Designing a nanobody against a bacterial DUF433 protein

The target is a bacterial DUF433 domain-containing protein: MVTTGSGSELIVRKPRVQGGEPVIRGTRVPVRSIVIATQEYDGDLARVAHAFTIDEAAVRAALAYYERHTADIDRSIWEHEQAALS

The starting nanobody, numbered sequentially along its chain, is: QVQLQESGGGLVQAGGSLRLSCAASGHTSSVFAMGWFRQAPGKEREFVGAINLILGSTSYADSVKDRFTISRDNAKNTVYLEMNNLKPEDTAVYYCAASKGLPLKYMRPGNIAYWGQGTQVTVSS

Structure prediction before any mutation:
Amino acid sequence: MVTTGSGSELIVRKPRVQGGEPVIRGTRVPVRSIVIATQEYDGDLARVAHAFTIDEAAVRAALAYYERHTADIDRSIWEHEQAALS
Amino acid sequence: QVQLQESGGGLVQAGGSLRLSCAASGHTSSVFAMGWFRQAPGKEREFVGAINLILGSTSYADSVKDRFTISRDNAKNTVYLEMNNLKPEDTAVYYCAASKGLPLKYMRPGNIAYWGQGTQVTVSS
């Protein structure tokens, strides 16, 4: 059976993967990491995709997810940054 | 730095159309969103619409939705505002704005990294 879907189906939450935060399906790569890397690489999505060993479609899906779930992802980014500083 | 230059403003009759352009130059690779704000005399600068330069998605203020369209020319780093069915209430100085942030919800005056000089649009009845 062929499942039709949008870019949002590429982003999933699983309890045992990255604490349940949204990740690229089939990976442990969180949406927050894609957002951070996109800014660090000045929007060069090919470099982002290469850095995480995913394709550009997955990078774009993560960024589209961020547009729709901005507060959740910003909170995840903030929490990750606080843990790194401690 | 990024410089923004608006063009296309002018005087138009109610019901008419205008197309504004905004050309971005300089270090434009760090600009992730561009959009338009407007300011009528005695009023605060208000959001009109914006485009996510990475994803191509757009967002508009309710007052202009269905009448205004934002598009882009990536080869020239130019964003357009096509304004149709213009009303006297649309009279304002229109400012091009550019953001280094990713989500369009953060296209607010306090988050804008670069502003254009503004172009006057006047809609007569």

All structures and binding effects here are computed predictions, and none has been measured.

The first design makes the mutation L102E in the binder's CDR3 loop. According to the structural model, it greatly decreases binding. The original Leu102 nestles against the target's Val35, Thr38, Gln39 and Tyr66, whereas the glutamate version has no reliable bound arrangement. Burying a charge without a partner is costly, which probably makes glutamate a poor match for this patch. The starting sequence remains the baseline, the design that mutations build on and are compared with.

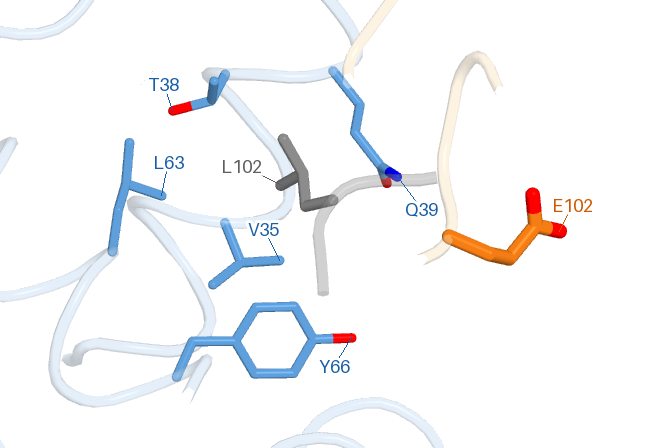
L102E laid onto the earlier pose, with the old side chain gray, the new one orange, and target residues Val35, Thr38, Gln39, Leu63 and Tyr66 blue. The close-ups each come from a single predicted structure, whose polar contacts are dashed; a bond that most other predictions lack is treated as absent in the text.

The next design tries L102T. Judged against the baseline, its predicted hold on the target is far looser. Threonine is uncharged, yet it too leaves the binder without a well-defined position. Being shorter and more polar than leucine, it likely cannot fill the space between the target's Val35 and Tyr66.

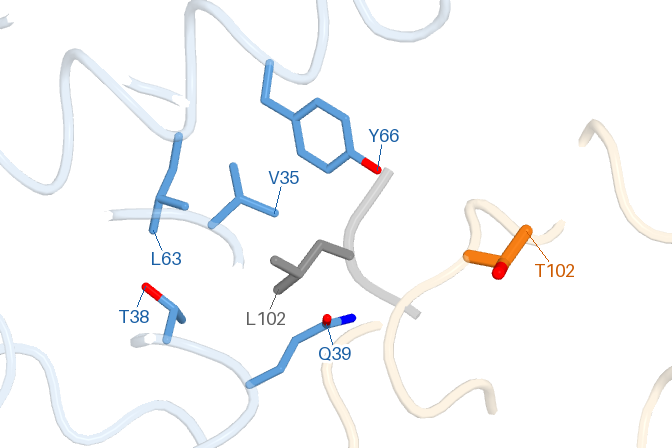
L102T laid onto the earlier pose, among target residues Val35, Thr38, Gln39, Leu63 and Tyr66.

For L104F, also in CDR3, the bottom line is poorer predicted binding. The binder's Leu104 hydrogen-bonds to the target's Glu67 through its backbone. Phenylalanine has the same backbone atoms, but the placement of the variant is uncertain. Its bulky ring may disturb the loop shape that presents the bond.

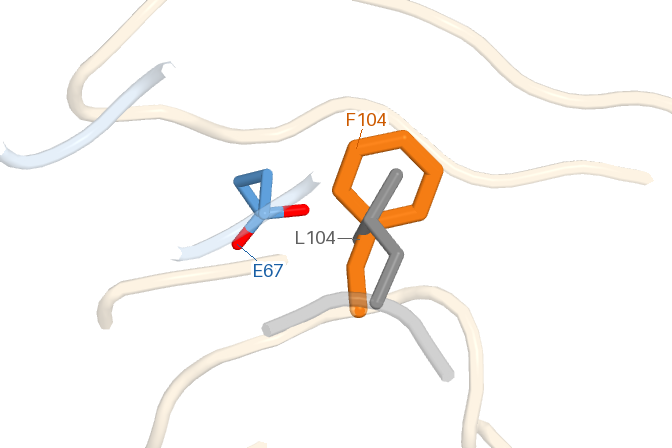
L104F beside the target's Glu67.

With F32N and K105E together, the binder's modelled hold loosens sharply. In the baseline, Phe32 of CDR1 lies against the target's Gln39, Asp42 and Gly43, while Lys105 of CDR3 rests on the target's Thr70. The pair removes an aromatic surface and reverses a charge, and no convincing complex emerges. Either mutation, or both, could be responsible.

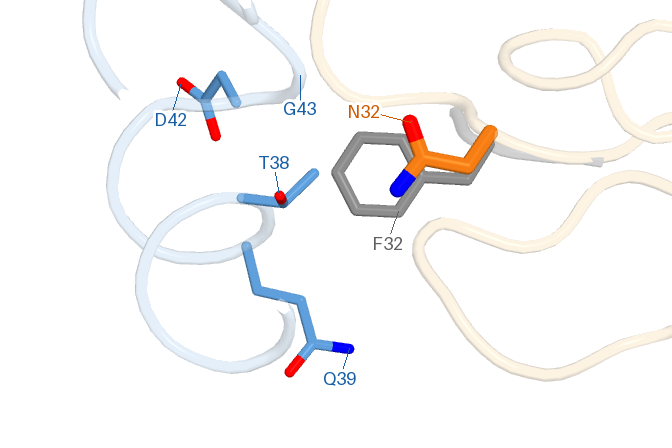
F32N laid onto the earlier pose, near target residues Thr38, Gln39, Asp42 and Gly43.

The model predicts that L102H greatly decreases binding. Histidine brings a flat, polar ring to the spot where leucine meets the target's Val35, Thr38, Gln39 and Tyr66, and the binder no longer settles into place. Taken with glutamate and threonine, this suggests that the site depends on both the shape and the hydrophobic character of leucine.

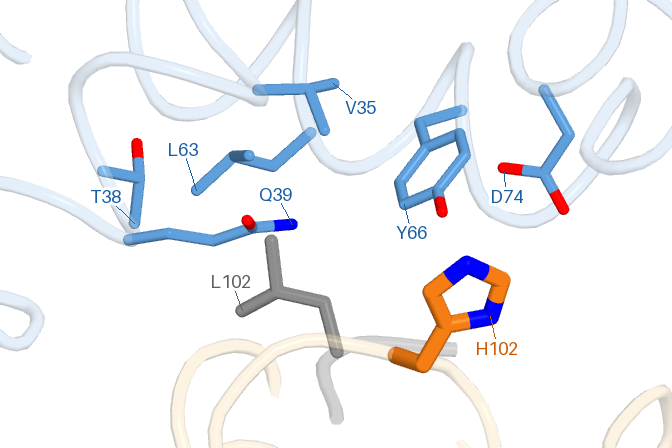
L102H with target residues Val35, Thr38, Gln39, Leu63, Tyr66 and Asp74.

Moving to CDR2, the N52T design has a much looser predicted hold than the baseline. The binder's Asn52 forms a hydrogen bond with the target's Glu67, while the threonine version cannot be placed with confidence. Threonine can also donate a hydrogen bond, but its hydroxyl sits closer to the backbone and may fall short of the carboxylate.

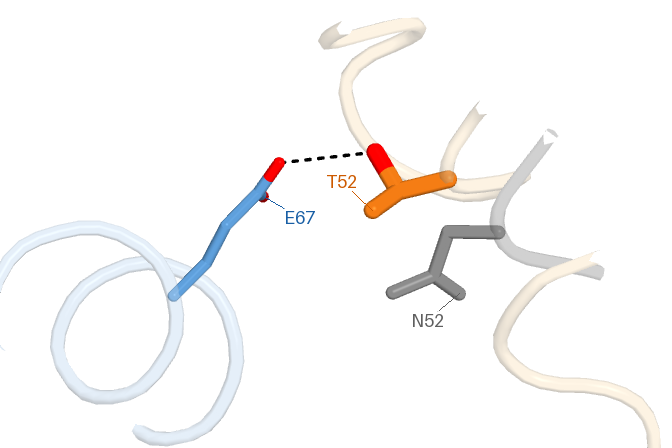
N52T beside the target's Glu67.

The verdict on F32Y is much poorer predicted binding. The mutation adds only a hydroxyl to the ring that lies on the target's Gln39, Asp42 and Gly43, yet the bound arrangement becomes unreliable. One possibility is that making room for this polar group shifts the ring out of its preferred position.

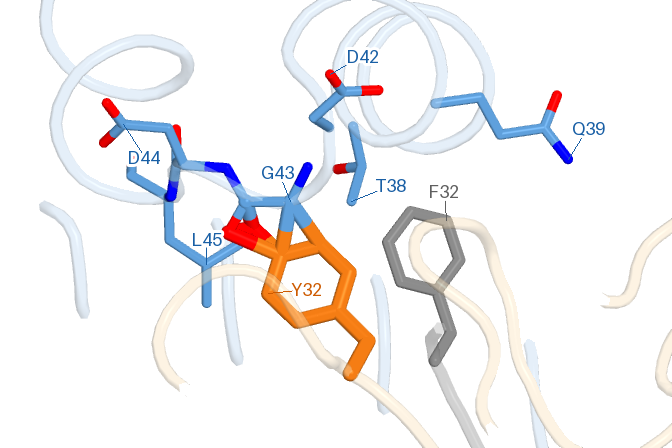
F32Y with target residues Thr38, Gln39, Asp42, Gly43, Asp44 and Leu45.

With L55Y in CDR2, the computed hold on the target loosens greatly. The binder's Leu55 sits against Arg60, Leu63 and Ala64 on a target helix. Tyrosine is longer and more rigid, so it may not fit that surface, although there is no dependable pose in which to check.

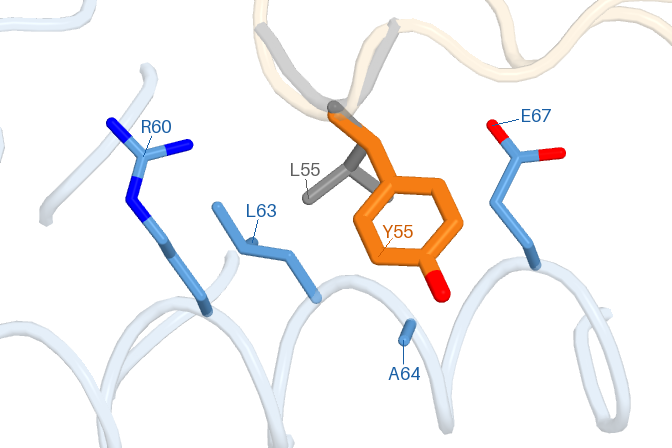
L55Y laid onto the earlier pose, near target residues Arg60, Leu63, Ala64 and Glu67.

According to the model, S29D in CDR1 strongly decreases binding. The binder's Ser29 only grazes the target's Asp42, but with aspartate there the complex is poorly defined. Repulsion between neighboring negative charges is a plausible cause, and it can act even at the rim of an interface.

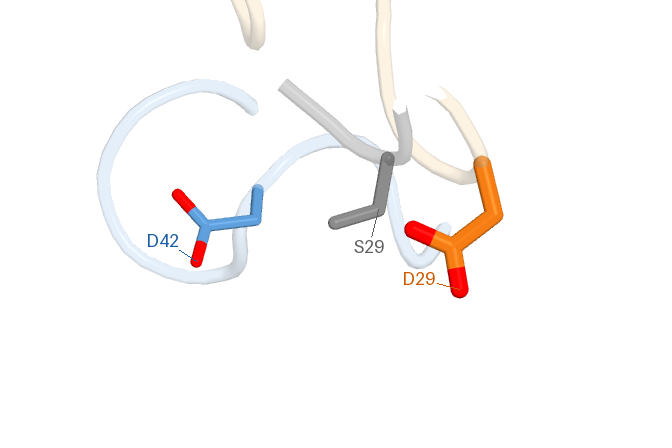
S29D beside the target's Asp42.

Compared with the baseline, the I54E design is expected to hold the target far more loosely. Ile54 in the binder's CDR2 leans on the target's Leu45 and makes a backbone hydrogen bond to its Arg60. Glutamate might seem a natural partner for that arginine, but no clear binding mode appears. Losing the hydrophobic contact probably outweighs any attraction.

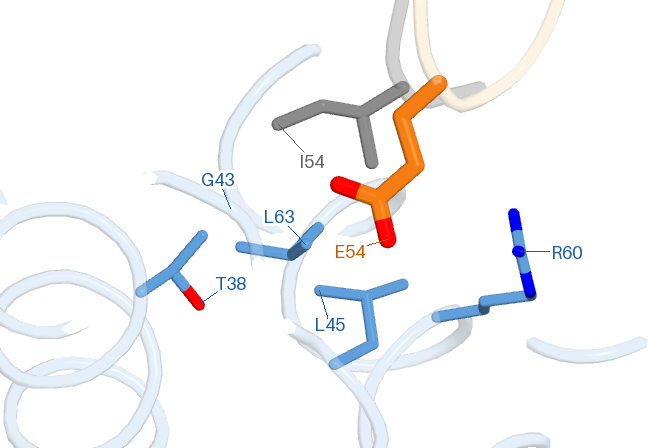
I54E laid onto the earlier pose, among target residues Thr38, Gly43, Leu45, Arg60 and Leu63.

The bottom line on P103G in CDR3 is improved predicted binding. The binder's Pro103 presses against the target's Tyr66 and Thr70, whereas glycine merely brushes Glu67. The gains come nearby: the binder's Lys100 forms a backbone hydrogen bond to the target's Gln39, and its Leu104 now lies against the target's Glu67. Proline restricts the backbone, and glycine's freedom may let the loop seat its other residues better. This design becomes the baseline.

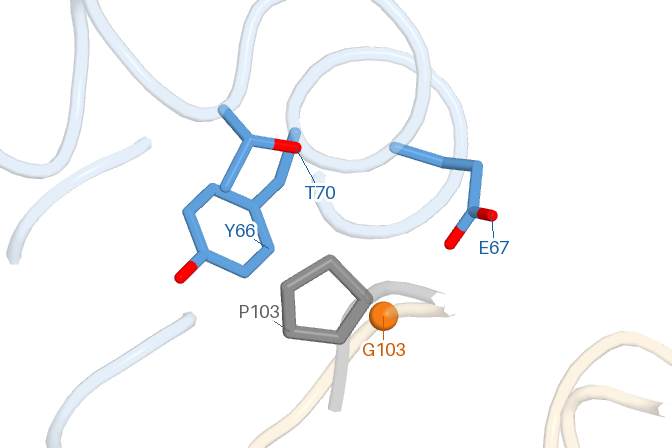
P103G with target residues Tyr66, Glu67 and Thr70.

With S29N and Y106H added, the modelled hold tightens. The binder's Asn29 makes fuller contact with the target's Asp42 than serine does, without the charge of aspartate. In CDR3, the baseline's Tyr106 hydrogen-bonds to the target's Tyr66 and Asp74, and the smaller His106 keeps the bond to Tyr66. Neither mutation is tested alone, so the credit cannot be divided. Both join P103G in the baseline.

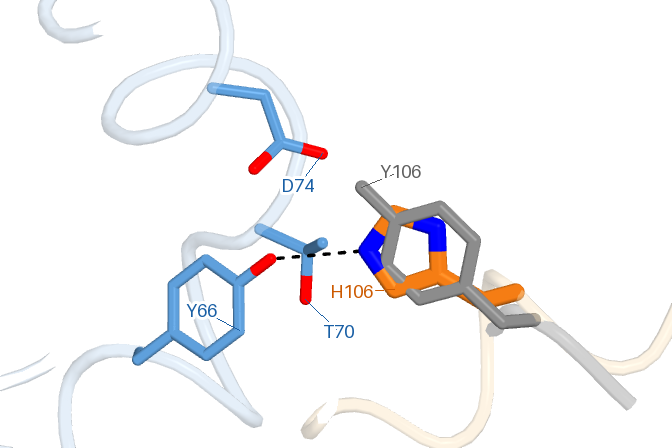
Y106H with target residues Tyr66, Thr70 and Asp74.

In the structural model, G103Y greatly decreases binding. The binder's Gly103 only skims the target's Tyr66 and Glu67, while tyrosine rests on Tyr66 and Thr70, as proline does in the starting design. The target's Glu67 gains contact with the binder's Leu55 and a hydrogen bond from its Ser57. However, the binder's Leu104 loses both its backbone bond and its packing with Glu67, and its Lys105 leaves Thr70. A side chain at position 103 seems to make contacts at its neighbors' expense, so glycine stays.

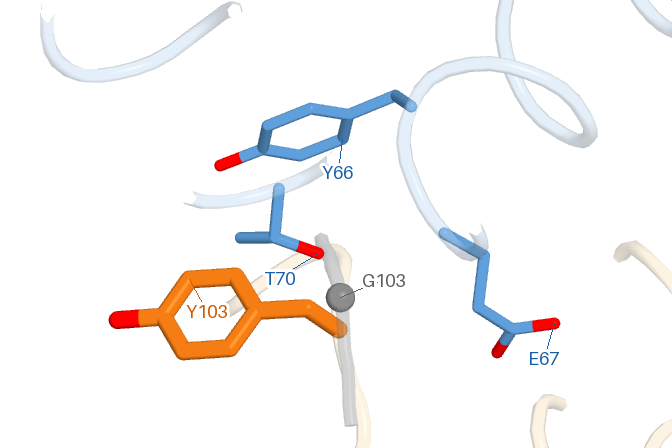
G103Y with target residues Tyr66, Glu67 and Thr70.

The next design revisits L55Y. Judged against the current baseline, its predicted hold is far looser. Here the binder's Leu55 contacts the target's Leu63 and Ala64, and tyrosine again yields no trustworthy complex. The same result in two backgrounds points to a local problem, probably the size and shape of the ring.

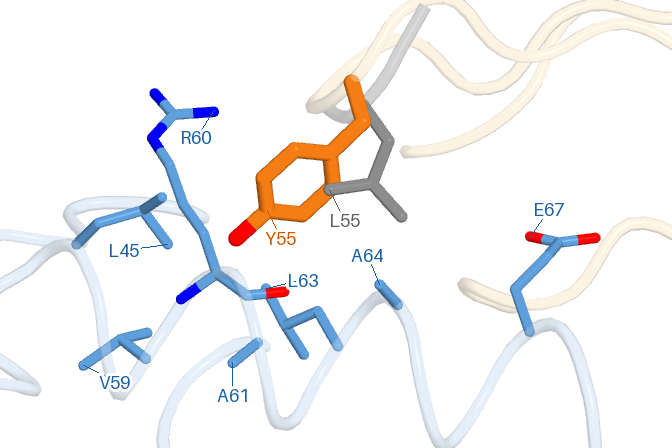
L55Y laid onto the earlier pose, near target residues including Leu45, Arg60, Leu63, Ala64 and Glu67.

For F32S, the computed result is poorer binding. Where phenylalanine covers the target's Gln39 and Asp42, serine hardly reaches Gln39. The binder's Ile54 also loses contact with the target's Leu63, and its His106 loses the hydrogen bond to the target's Tyr66. Since all three loops are affected, the ring may help set how the whole nanobody sits.

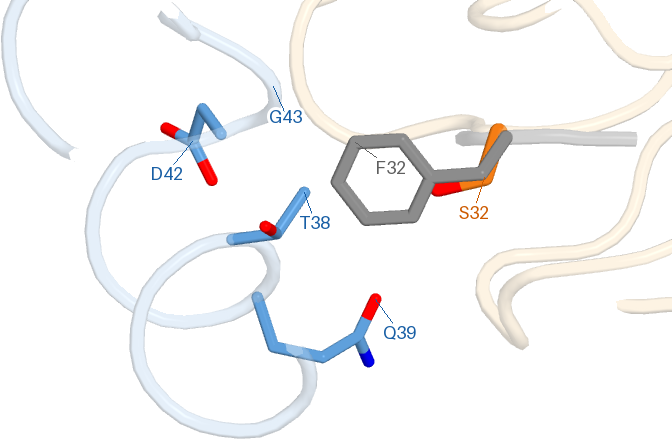
F32S with target residues Thr38, Gln39, Asp42 and Gly43.

With S30Y and F32Y together in CDR1, the predicted hold loosens. The binder's Ser30 has no lasting contact with the target, whereas Tyr30 lies against the target's Asp42 and forms a backbone hydrogen bond to it. The binder's Tyr32 keeps the ring's contacts with Gln39 and Asp42 and adds a hydrogen bond to the Gln39 backbone. Meanwhile, its Ile54 loses the target's Leu63. New polar bonds must compete with water and may not repay that hydrophobic loss, though the two mutations' effects cannot be separated here. Neither is kept.

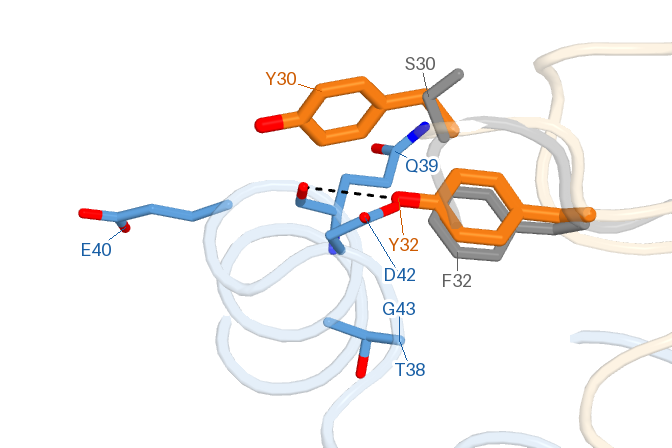
S30Y and F32Y with target residues Thr38, Gln39, Glu40, Asp42 and Gly43.

According to the model, G101Q in CDR3 increases binding. Glycine and glutamine alike make only glancing contact with the target's Gln39. The backbone hydrogen bond to that residue, however, moves from the binder's Lys100 to its Leu102. This could reflect a better-seated loop, but the contacts alone do not clearly explain the gain. G101Q is carried into the baseline.

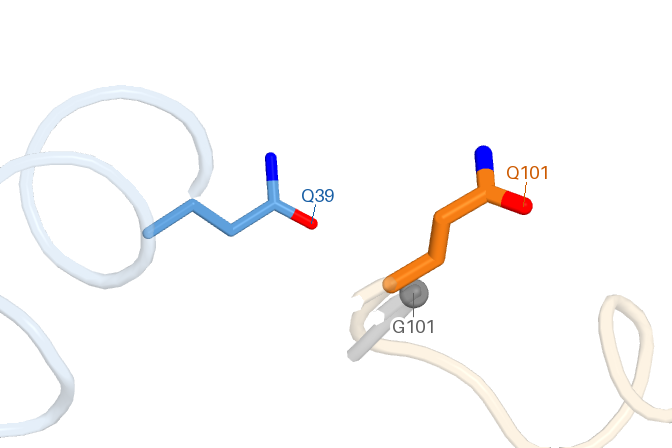
G101Q beside the target's Gln39.

Against this baseline, the H106W design has a far looser computed hold. The binder's His106 now hydrogen-bonds to the target's Asp74. Tryptophan preserves that bond and adds contact with the target's Thr70, but the backbone bond from the binder's Leu102 to the target's Gln39 disappears. The large ring may pull CDR3 out of position, and histidine is retained.

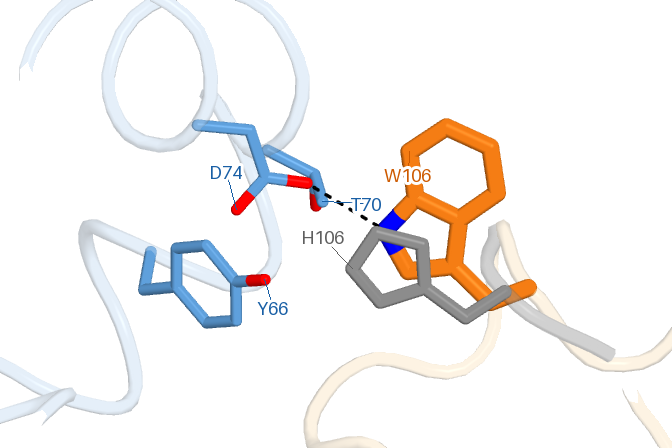
H106W with target residues Tyr66, Thr70 and Asp74.

The bottom line on S57H in CDR2 is poorer predicted binding. The binder's Ser57 lightly touches the target's Glu67, while histidine settles against the target's Ala64. No loss shows up elsewhere, so the contacts leave this outcome unexplained. The baseline keeps serine.

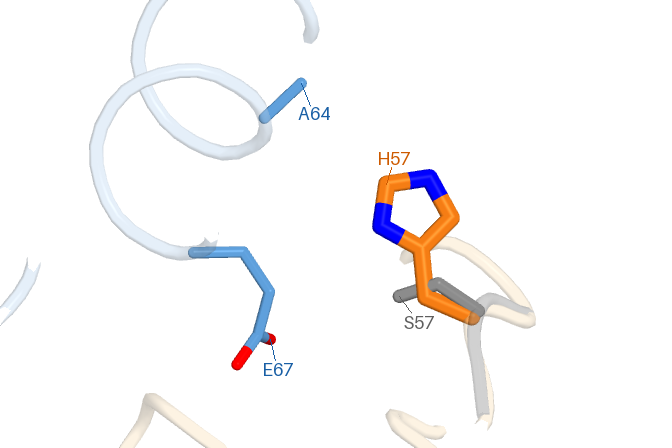
S57H with target residues Ala64 and Glu67.

The best design overall combines S29N, G101Q, P103G and Y106H. It has a confidently modelled interface and is predicted to bind far better than the starting nanobody.

Its sequence is: QVQLQESGGGLVQAGGSLRLSCAASGHTNSVFAMGWFRQAPGKEREFVGAINLILGSTSYADSVKDRFTISRDNAKNTVYLEMNNLKPEDTAVYYCAASKQLGLKHMRPGNIAYWGQGTQVTVSS

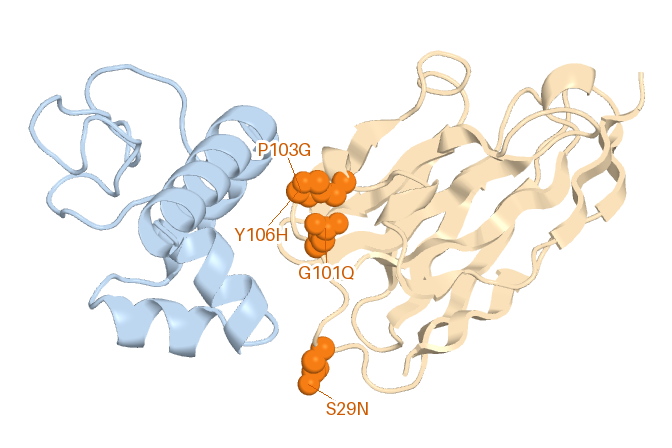
The whole final complex, with the target pale blue, the binder pale orange, and side chains that differ from the start as orange spheres.

Against this target, the predictions favor well-fitted hydrophobic side chains supported by specific hydrogen bonds. The binder's Leu102 is central, meeting the target's Val35, Thr38, Gln39 and Tyr66 while its backbone bonds to Gln39. Binder position 32 does best with a plain phenylalanine ring over the target's Gln39 and Asp42. In CDR2, the aliphatic Ile54 and Leu55 cover the target's Leu45, Leu63 and Ala64, with a backbone bond from Ile54 to the target's Arg60.

On the polar side, the favored design engages the target's Glu67 through the binder's Asn52 and the backbone of its Leu104, while Lys105 rests on the target's Thr70. CDR3 does best with glycine at 103 and glutamine at 101, apparently through their effect on loop shape. The binder's Asn29, beside the target's Asp42, and His106, bonded to the target's Asp74, are supported as a pair.

The predictions argue against polar or charged replacements for the binder's Leu102, acidic residues at 29 and 54, threonine at 52, and serine or tyrosine at 32. They also disfavor the bulkier rings tried at 55, 57, 103, 104 and 106. An added contact tends not to help when it comes at the cost of the existing hydrophobic packing or leaves CDR3 with fewer backbone bonds to the target.